Scientist: The target is a Uma2 family endonuclease from Stackebrandtia albiflava: MTLPDHDTDRPPADLLDLFHHIDAHTPPGYRTQLIDQEITVTPPPQGDHEEIISSVILAVAASAGGTRWTAAPNKGLITPRGRFIPDITLAPKGTFRGAPPWADPAGVELVCEVTSRRADTDRDVKRLGYAQAGIPLYLLIDRDNDHAVLYSQPDDTDYQAEHTVKFGGELTIPAPVDTTIDTTEFP

The starting minibinder is: DDDDEFEITVSLSDEVEIFFFLQKDGKEFRVRIRIEPDDDDDDDDPSFTIDIPLRAFGDIIVFIMDPDGRVLEEAEATDDGKVELEDEDD

Folding the sequences together gives this model.
């Protein structure tokens, strides 16, 4: 039996074993992620966080091509920087059919993260991980600074472009998503 | 059966972050857990329990921090892998 072919870009087997053990025993509602070399367990999101997630998903659903997307709120993704669960993973409908809980992000078009109420030391690592995974669009909804940042044009290291909209404005997600998000009521 | 597990039982009055520094073969493993208080009951039942395989690690150091980043408690796990921590006296 051959081990996975990811040993150069992945955590050591002992760390990954610990991660999977903790993940399997995580209380309901909590989420376990691996962010660089740190296993992180976080509580269920607060209501304000959920309202923002819902607004983004509903905006995608209401767009002209919205029914062609899966908007997964709890999908584990394997990235070069760890095992992340974006608040929203947007991919063509069917992309995750039959996929394991921790999946290769091939086919993912956009991921979205909504910050919690605290300084987020994981922000840079997650951005780099999504870019290195080749995910074309990363939407960061930054409640600490009341703005949304759309990162695009990933290379092998980081996103090469970004566009910032202060809350109260409209954020346009480009093709193929082609969705406008109204941030006026973001809590 | 429990000899491969590490359980944390925390009595919470407020949100905390718990940091674990685990050592094995000269390597450090980091676990960070953010826990919100349970609104339902003030009994001494644990509000959060998680299993960490103790026998895989030699040294375990635990820090508990409040939302402002203040260290509330520092402890080392026992050989049976249990750490019981109380937030504050009432």
């Amino acid at each position: 039996m051959t081990l996975p072919d990811h040993d150069t870009d992945r955590p050591p087997a002992d760390l990954l074993d610990l991660f999977h053990h903790i993940d399997a025993h995580t209380p309901p509602g909590y989420r376990t992620q691996l962010i660089d070399q740190e296993i992180t367990v976080t509580p269920p999101p607060q209501g304000d966080h959920e309202e923002i997630i819902s607004s983004v998903i509903l905006a995608v659903a209401a767009s002209a091509g919205g029914t062609r997307w899966t908007a997964a709120p709890n999908k584990g993704l394997i990235t070069p920087r760890g095992r992340f669960i974006p608040d929203i993973t947007l991919a063509p409908k069917g992309t995750f059919r039959g996929a394991p809980p921790w999946a290769d992000p091939a086919g993912v078009e956009l991921v979205c993260e909504v910050t919690s109420r605290r300084a987020d030391t994981d922000r840079d690592v997650k951005r780099l991980g999504y870019a290195q995974a080749g995910i074309p669009l990363y939407l960061l909804i930054d409640r600490d600074n009341d703005h949304a940042v759309l990162y695009s044009q990933p290379d092998d290291t980081d996103y090469q472009a970004e566009h910032t909209v202060k809350f109260g404005g409209e954020l346009t997600i480009p093709a193929p998503v082609d969705t406008t998000i109204d941030t006026t009521e973001f809590p | 059966d429990d000899d491969d597990e590490f359980e944390i039982t925390v009595s919470l009055s407020d949100e905390v972050e718990i940091f674990f520094f685990l050592q094995k073969d000269g390597k450090e493993f980091r676990v960070r857990i953010r826990i919100e208080p349970d609104d339902d009951d003030d009994d001494d039942d644990p509000s959060f329990t998680i299993d960490i395989p103790l026998r895989a690690f030699g040294d375990i150091i635990v820090f508990i921090m409040d939302p402002d980043g203040r260290v509330l408690e520092e402890a080392e796990a026992t050989d049976d892998g249990k750490v019981e921590l109380e937030d504050e006296d009432d």

None of these binders has been made or tested, so all structures and binding effects are predictions.

What does E15F+E36I+D51S do to the binder?

Colleague: It is predicted to bind more weakly than the start, which remains the reference. Binder Phe15 lies against target Arg118 but cannot form the salt bridge that glutamate made. Binder Ile36 still touches target Pro43 but loses the hydrogen bond to Gln46. These polar losses probably outweigh the extra hydrogen bond from binder Ser51 to target His21.

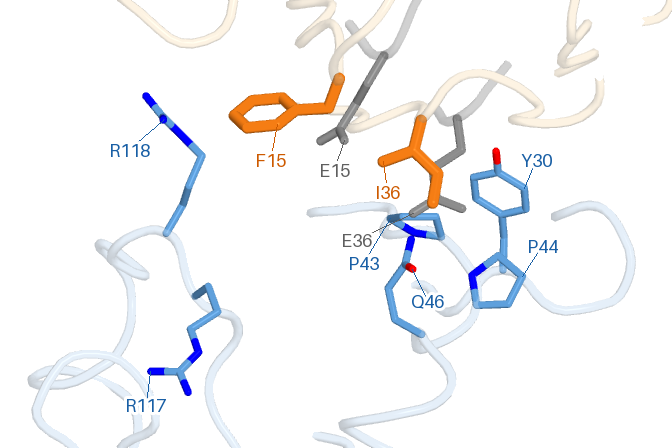
E36I and E15F near target Pro43, Gln46 and Arg118, with old side chains gray, new ones orange and target residues blue. In every panel, a dashed line is a polar contact in that particular model; only those that persist from model to model count as bonds in the text.

Scientist: What about R30T+R34E+D51T?

Colleague: Computed binding goes up, and this becomes the reference. The binder's third strand pairs with a target strand, and Thr30 extends that pairing with a backbone hydrogen bond to target Gln37. Binder Glu34 keeps the old contacts and also reaches target Arg117, where a negative side chain plausibly fits better than a positive one. Binder Thr51 retains the backbone bond to target His21 but leaves His25. All three edits carry forward, though none can be credited alone.

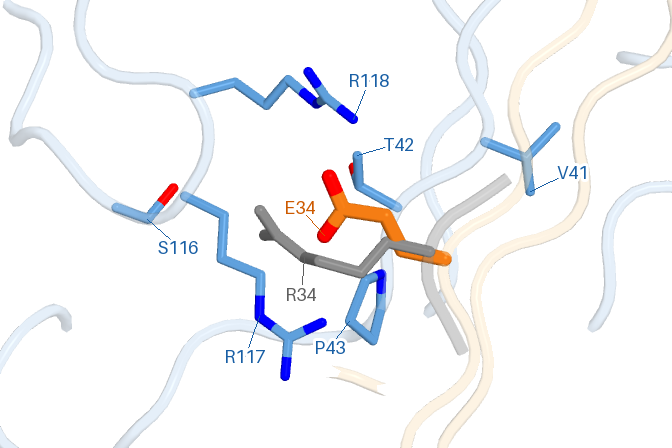
R34E beside target Val41, Thr42, Pro43 and Arg117.

Scientist: How does L12F+K24L compare with that reference?

Colleague: It scores below it. Binder Leu12 rests against target Pro27 and Tyr30, while the larger phenylalanine finds no lasting contact. Binder Leu24 still touches target Asp14, but a hydrocarbon side chain cannot replace lysine's salt bridge. Either loss could matter.

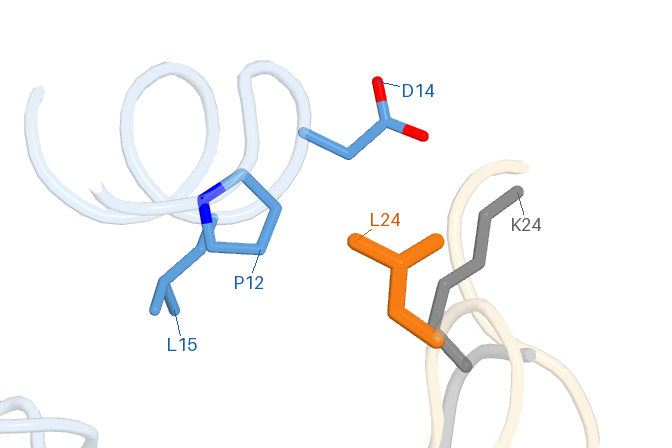
K24L near target Pro12, Asp14 and Leu15.

Scientist: And L22I+F48I?

Colleague: The predicted effect is negative. Binder position 22 only grazes target Leu18 either way, and binder Ile48 keeps target Pro27 while adding Tyr30, so the local contacts don't explain it. The cost may be indirect: binder Leu12 leaves target Pro27, and binder Lys24 loses its salt bridge to target Asp14, which now has the binder's like-charged Asp25 nearby.

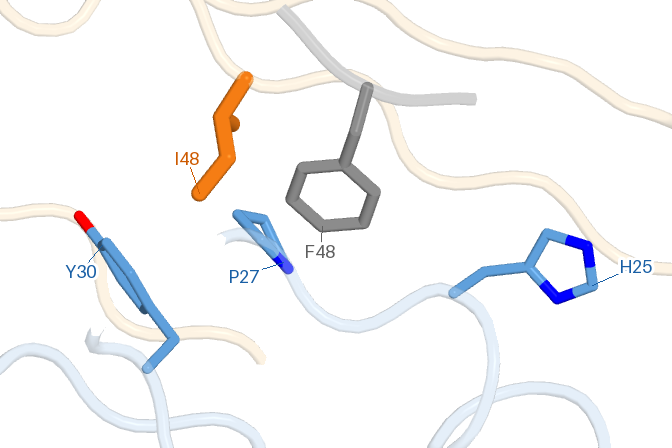
F48I near target His25, Pro27 and Tyr30.

Scientist: What happens with F29Y+R32W?

Colleague: Computed binding is about unchanged, so the reference stays. Binder Tyr29 meets target Pro12, Leu15 and Gln37 just as phenylalanine does. Binder Trp32 keeps the backbone pairing and lies against target Glu38 and Arg118. It gives up arginine's salt bridge to the former but also removes a like charge beside the latter, and those effects may cancel.

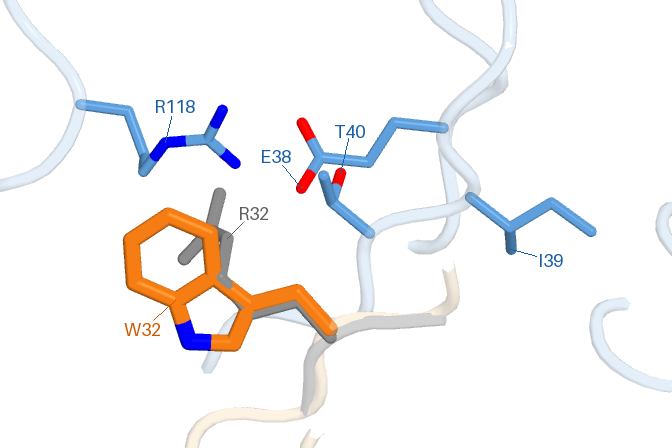
R32W among target Glu38, Ile39, Thr40 and Arg118.

Scientist: How does E34M+E36L+F57N fare?

Colleague: This variant is predicted to bind far worse. Binder Met34 holds the backbone bond to target Val41 but loses Thr42 and Arg117. Binder Leu36 drops the hydrogen bonds to target Tyr30 and Gln46. Where binder Phe57 covered target Asp14 and Leu18, the small, polar asparagine makes no stable contact. Damage to separate patches at once may explain the size of the drop.

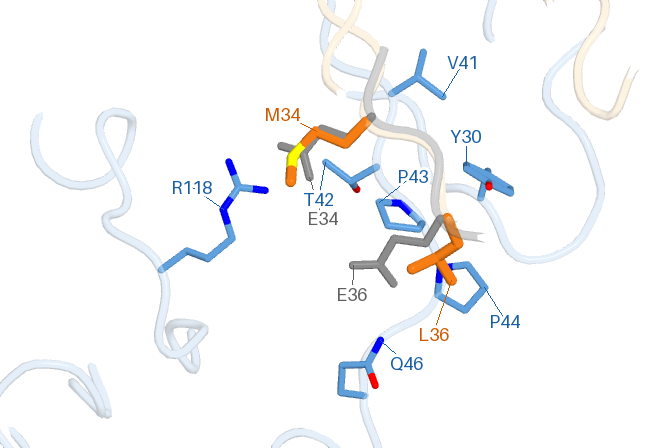
E34M and E36L near target Tyr30, Thr42, Pro43 and Gln46.

Scientist: What about E15Q+F29M+F57Y?

Colleague: Computed binding goes down. Neutral Gln15 on the binder loses glutamate's salt bridge to target Arg117. Binder Met29 keeps target Leu15 but not Pro12 or Gln37, suggesting that a ring spans this patch better than a flexible chain. Binder Tyr57 stays on target Leu18 and hydrogen-bonds to the backbone of Asp14, but its own effect can't be separated.

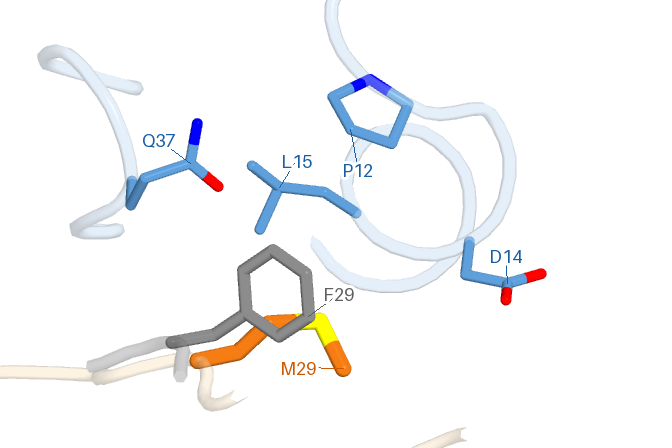
F29M near target Pro12, Leu15 and Gln37.

Scientist: And L12A+E36L+D44V?

Colleague: It scores below the reference. Binder Ala12 loses target Pro27 and Tyr30, presumably because it is too short. Binder Leu36 keeps target Pro43 and, this time, the backbone bond to Tyr30, but its side chain cannot hydrogen-bond to Gln46. Binder position 44 has no lasting target contact before or after, so the other edits are the likelier causes.

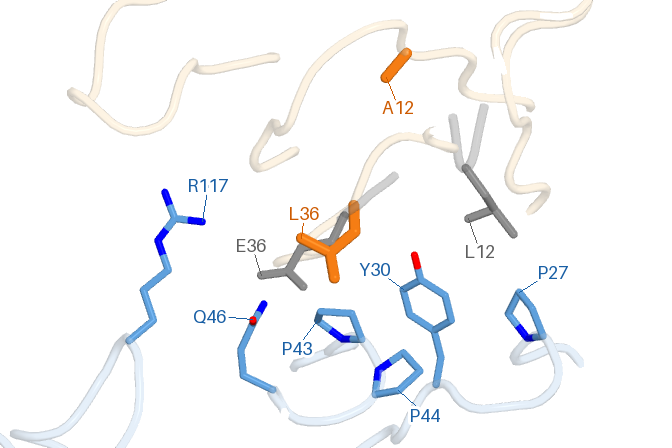
E36L and L12A near target Pro27, Tyr30, Pro43 and Gln46.

Scientist: What does F29W+I33M do?

Colleague: It is predicted to bind more weakly. Binder Trp29 stays on target Leu15 but trades Pro12 and Gln37 for Asp14 and Leu18. Binder Met33 touches target Val41 as isoleucine did. Elsewhere, binder Leu12 loses its contacts, and binder Lys27 replaces Lys24 as the partner of target Asp14. The bigger ring may force a less favorable fit, though methionine could contribute.

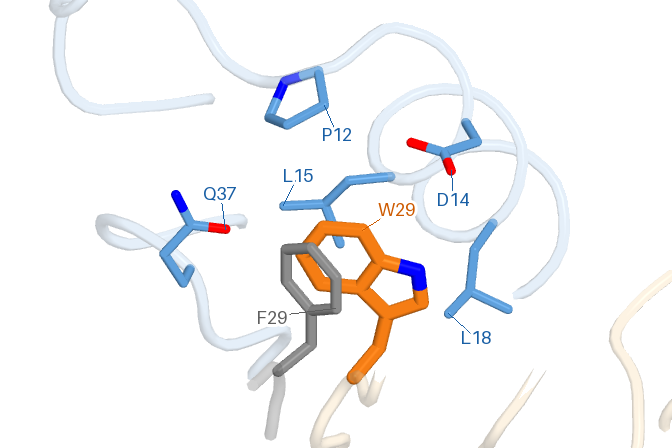
F29W among target Pro12, Asp14, Leu15, Leu18 and Gln37.

Scientist: How about L12Y+R32F?

Colleague: The predicted effect is negative. Binder Tyr12, like phenylalanine there, fails to hold target Pro27 and Tyr30. Binder Phe32 retains the backbone pairing and contact with target Thr40 and Arg118, but loses the salt bridge to Glu38. Since the variant with binder Trp32 tolerates losing that bridge, position 12 is a reasonable suspect, although tryptophan also keeps touching target Glu38 and phenylalanine does not.

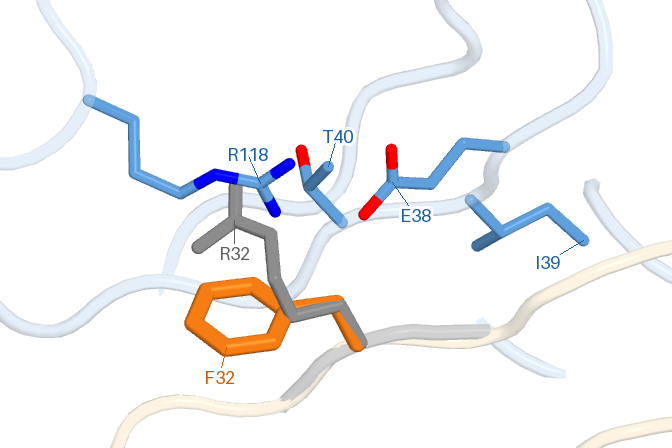
R32F beside target Glu38, Thr40 and Arg118.

Scientist: What happens with S13K+F57Y?

Colleague: The variant is predicted to bind worse. Binder position 13 has no persistent target contact with either side chain, and binder Tyr57 again bonds to the backbone of target Asp14 while touching Leu18. Neither shows an obvious cost. However, binder Leu12 leaves target Pro27 and Tyr30, and binder Phe29 leaves target Pro12, which may outweigh the new hydrogen bond.

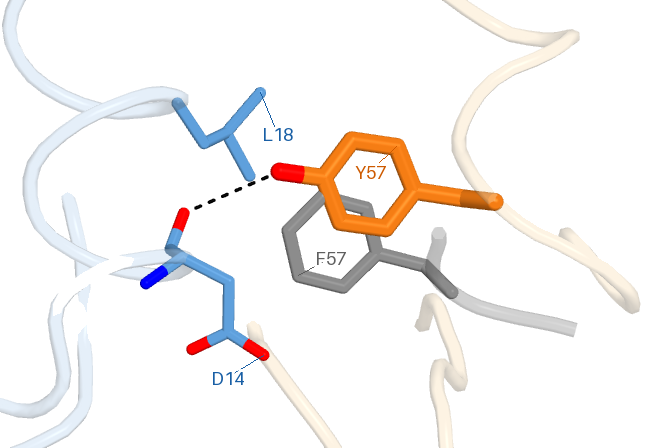
F57Y beside target Asp14 and Leu18.

Scientist: And E34A+I35V+E36Y?

Colleague: Computed binding goes down sharply, and the binder shifts on the target. Binder Ala34 keeps only the backbone bond to target Val41, losing Thr42, Pro43 and Arg117. Binder Val35 loses a faint contact with target Tyr30, and binder Tyr36 stays against target Pro43 without the hydrogen bonds to Tyr30 and Gln46. Replacing both glutamates again accompanies a large drop, suggesting that backbone pairing needs side-chain support here.

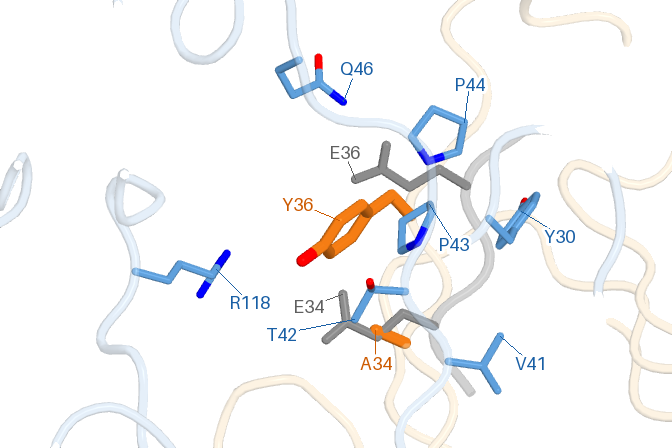
E34A and E36Y near target Tyr30, Val41, Pro43 and Gln46.

Scientist: What about D4N+F48Y?

Colleague: It is predicted to bind more tightly and becomes the reference, with both edits carried forward. The contacts don't explain why. Binder position 4 makes no stable target contact, binder Tyr48 rests on target Pro27 as phenylalanine did, and binder Arg32 even loses target Thr40. Either the added hydroxyl or the removed negative charge might help.

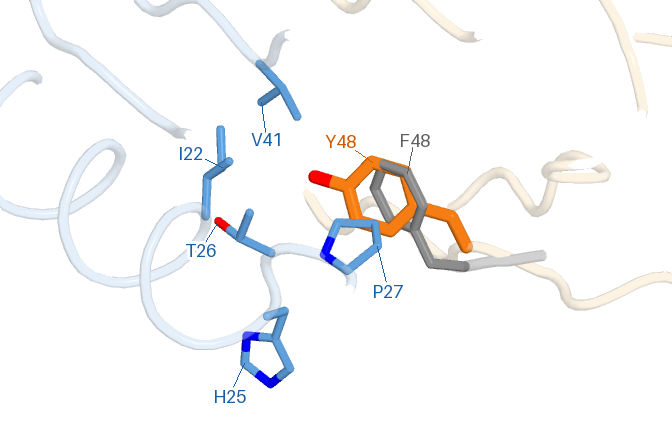
F48Y near target Ile22, His25, Thr26 and Pro27.

Scientist: How does E36L+Y48F+D90H compare with that?

Colleague: It scores below the new reference. There, binder Glu36 forms a salt bridge with target Arg117, a hydrogen bond to Gln46 and a backbone bond to Tyr30. Leucine loses these and keeps only the contact with target Pro43. Binder Phe48 still meets target Pro27, and binder position 90 has no lasting contact. The lost polar bonds are the clearest explanation, but undoing F48Y may also cost something.

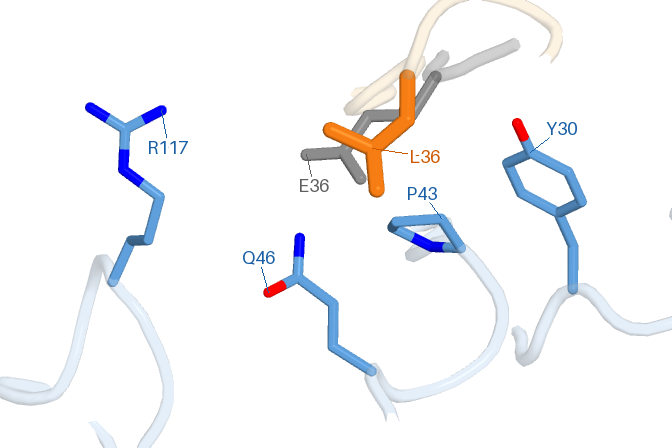
E36L among target Tyr30, Pro43, Gln46 and Arg117.

Scientist: What does E15K+E28Q+V31L do?

Colleague: The predicted effect is strongly negative. Binder positions 15 and 28 lose only glancing contacts with target Arg117 and Gln37, and binder Leu31 touches target Ile22 and Ile39 as valine does, so these contacts hardly explain the size. Lysine may be repelled by the target's arginines, or the larger leucine may wedge the surfaces apart. Either could fit the losses elsewhere, as binder Leu12, Phe29 and Thr51 let go of target Pro27, Gln37 and His21, respectively.

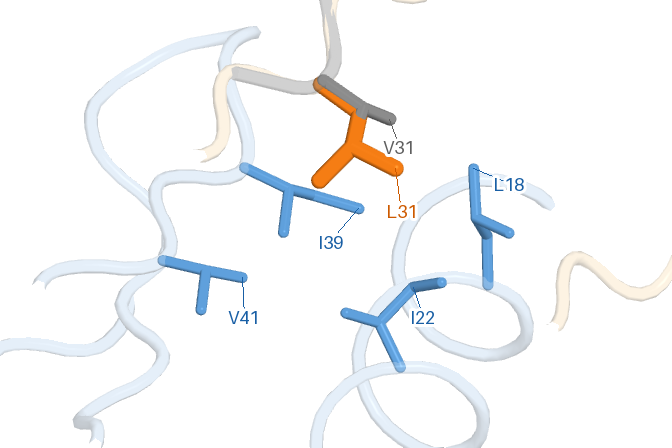
V31L among target Leu18, Ile22, Ile39 and Val41.

Scientist: Which design is best overall?

Colleague: The one carrying D4N+R30T+R34E+F48Y+D51T. It is predicted to bind better than the start, and its interface is modelled with confidence: DDDNEFEITVSLSDEVEIFFFLQKDGKEFTVRIEIEPDDDDDDDDPSYTITIPLRAFGDIIVFIMDPDGRVLEEAEATDDGKVELEDEDD

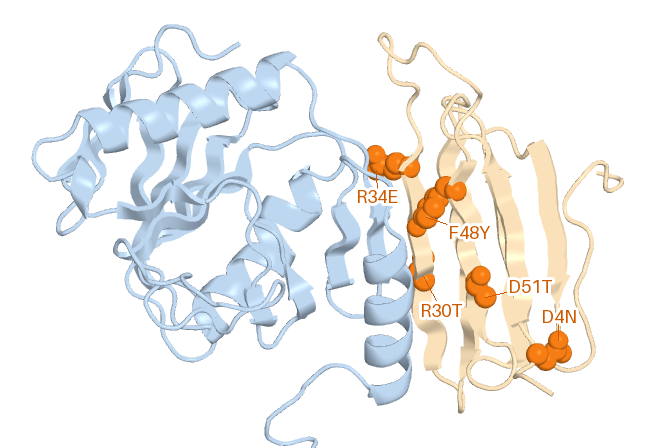
The final complex, with the target pale blue, the binder pale orange and side chains that differ from the start as orange spheres.

Scientist: So what does this target want from a binder?

Colleague: The predictions favor a binder strand whose backbone at positions 30, 32 and 34 pairs with target Gln37, Ile39 and Val41. Binder Thr30 fits one end, while the branched, hydrophobic Val31 and Ile33 cover target Ile22, Ile39 and Val41. At the other end, they favor glutamates at binder positions 34 and 36, facing target Arg117 and Gln46.

Around that strand, they favor binder Leu12 and Tyr48 against target Pro27, phenylalanine or tyrosine at binder position 29 over target Pro12 and Leu15, and binder Ile52 and Phe57 on target Leu18. Binder Lys24 supplies a positive charge for target Asp14, and binder Thr51 a backbone bond to target His21. Binder Arg32 pairs with target Glu38, though tryptophan appears tolerated.

On the binder, the predictions argue against removing those glutamates, especially together, and against alanine or aromatics at 12, methionine or tryptophan at 29, and asparagine or tyrosine at 57. Lysine at 15 and leucine at 31 are also suspect. Every variant combines edits, so each of these preferences remains an inference.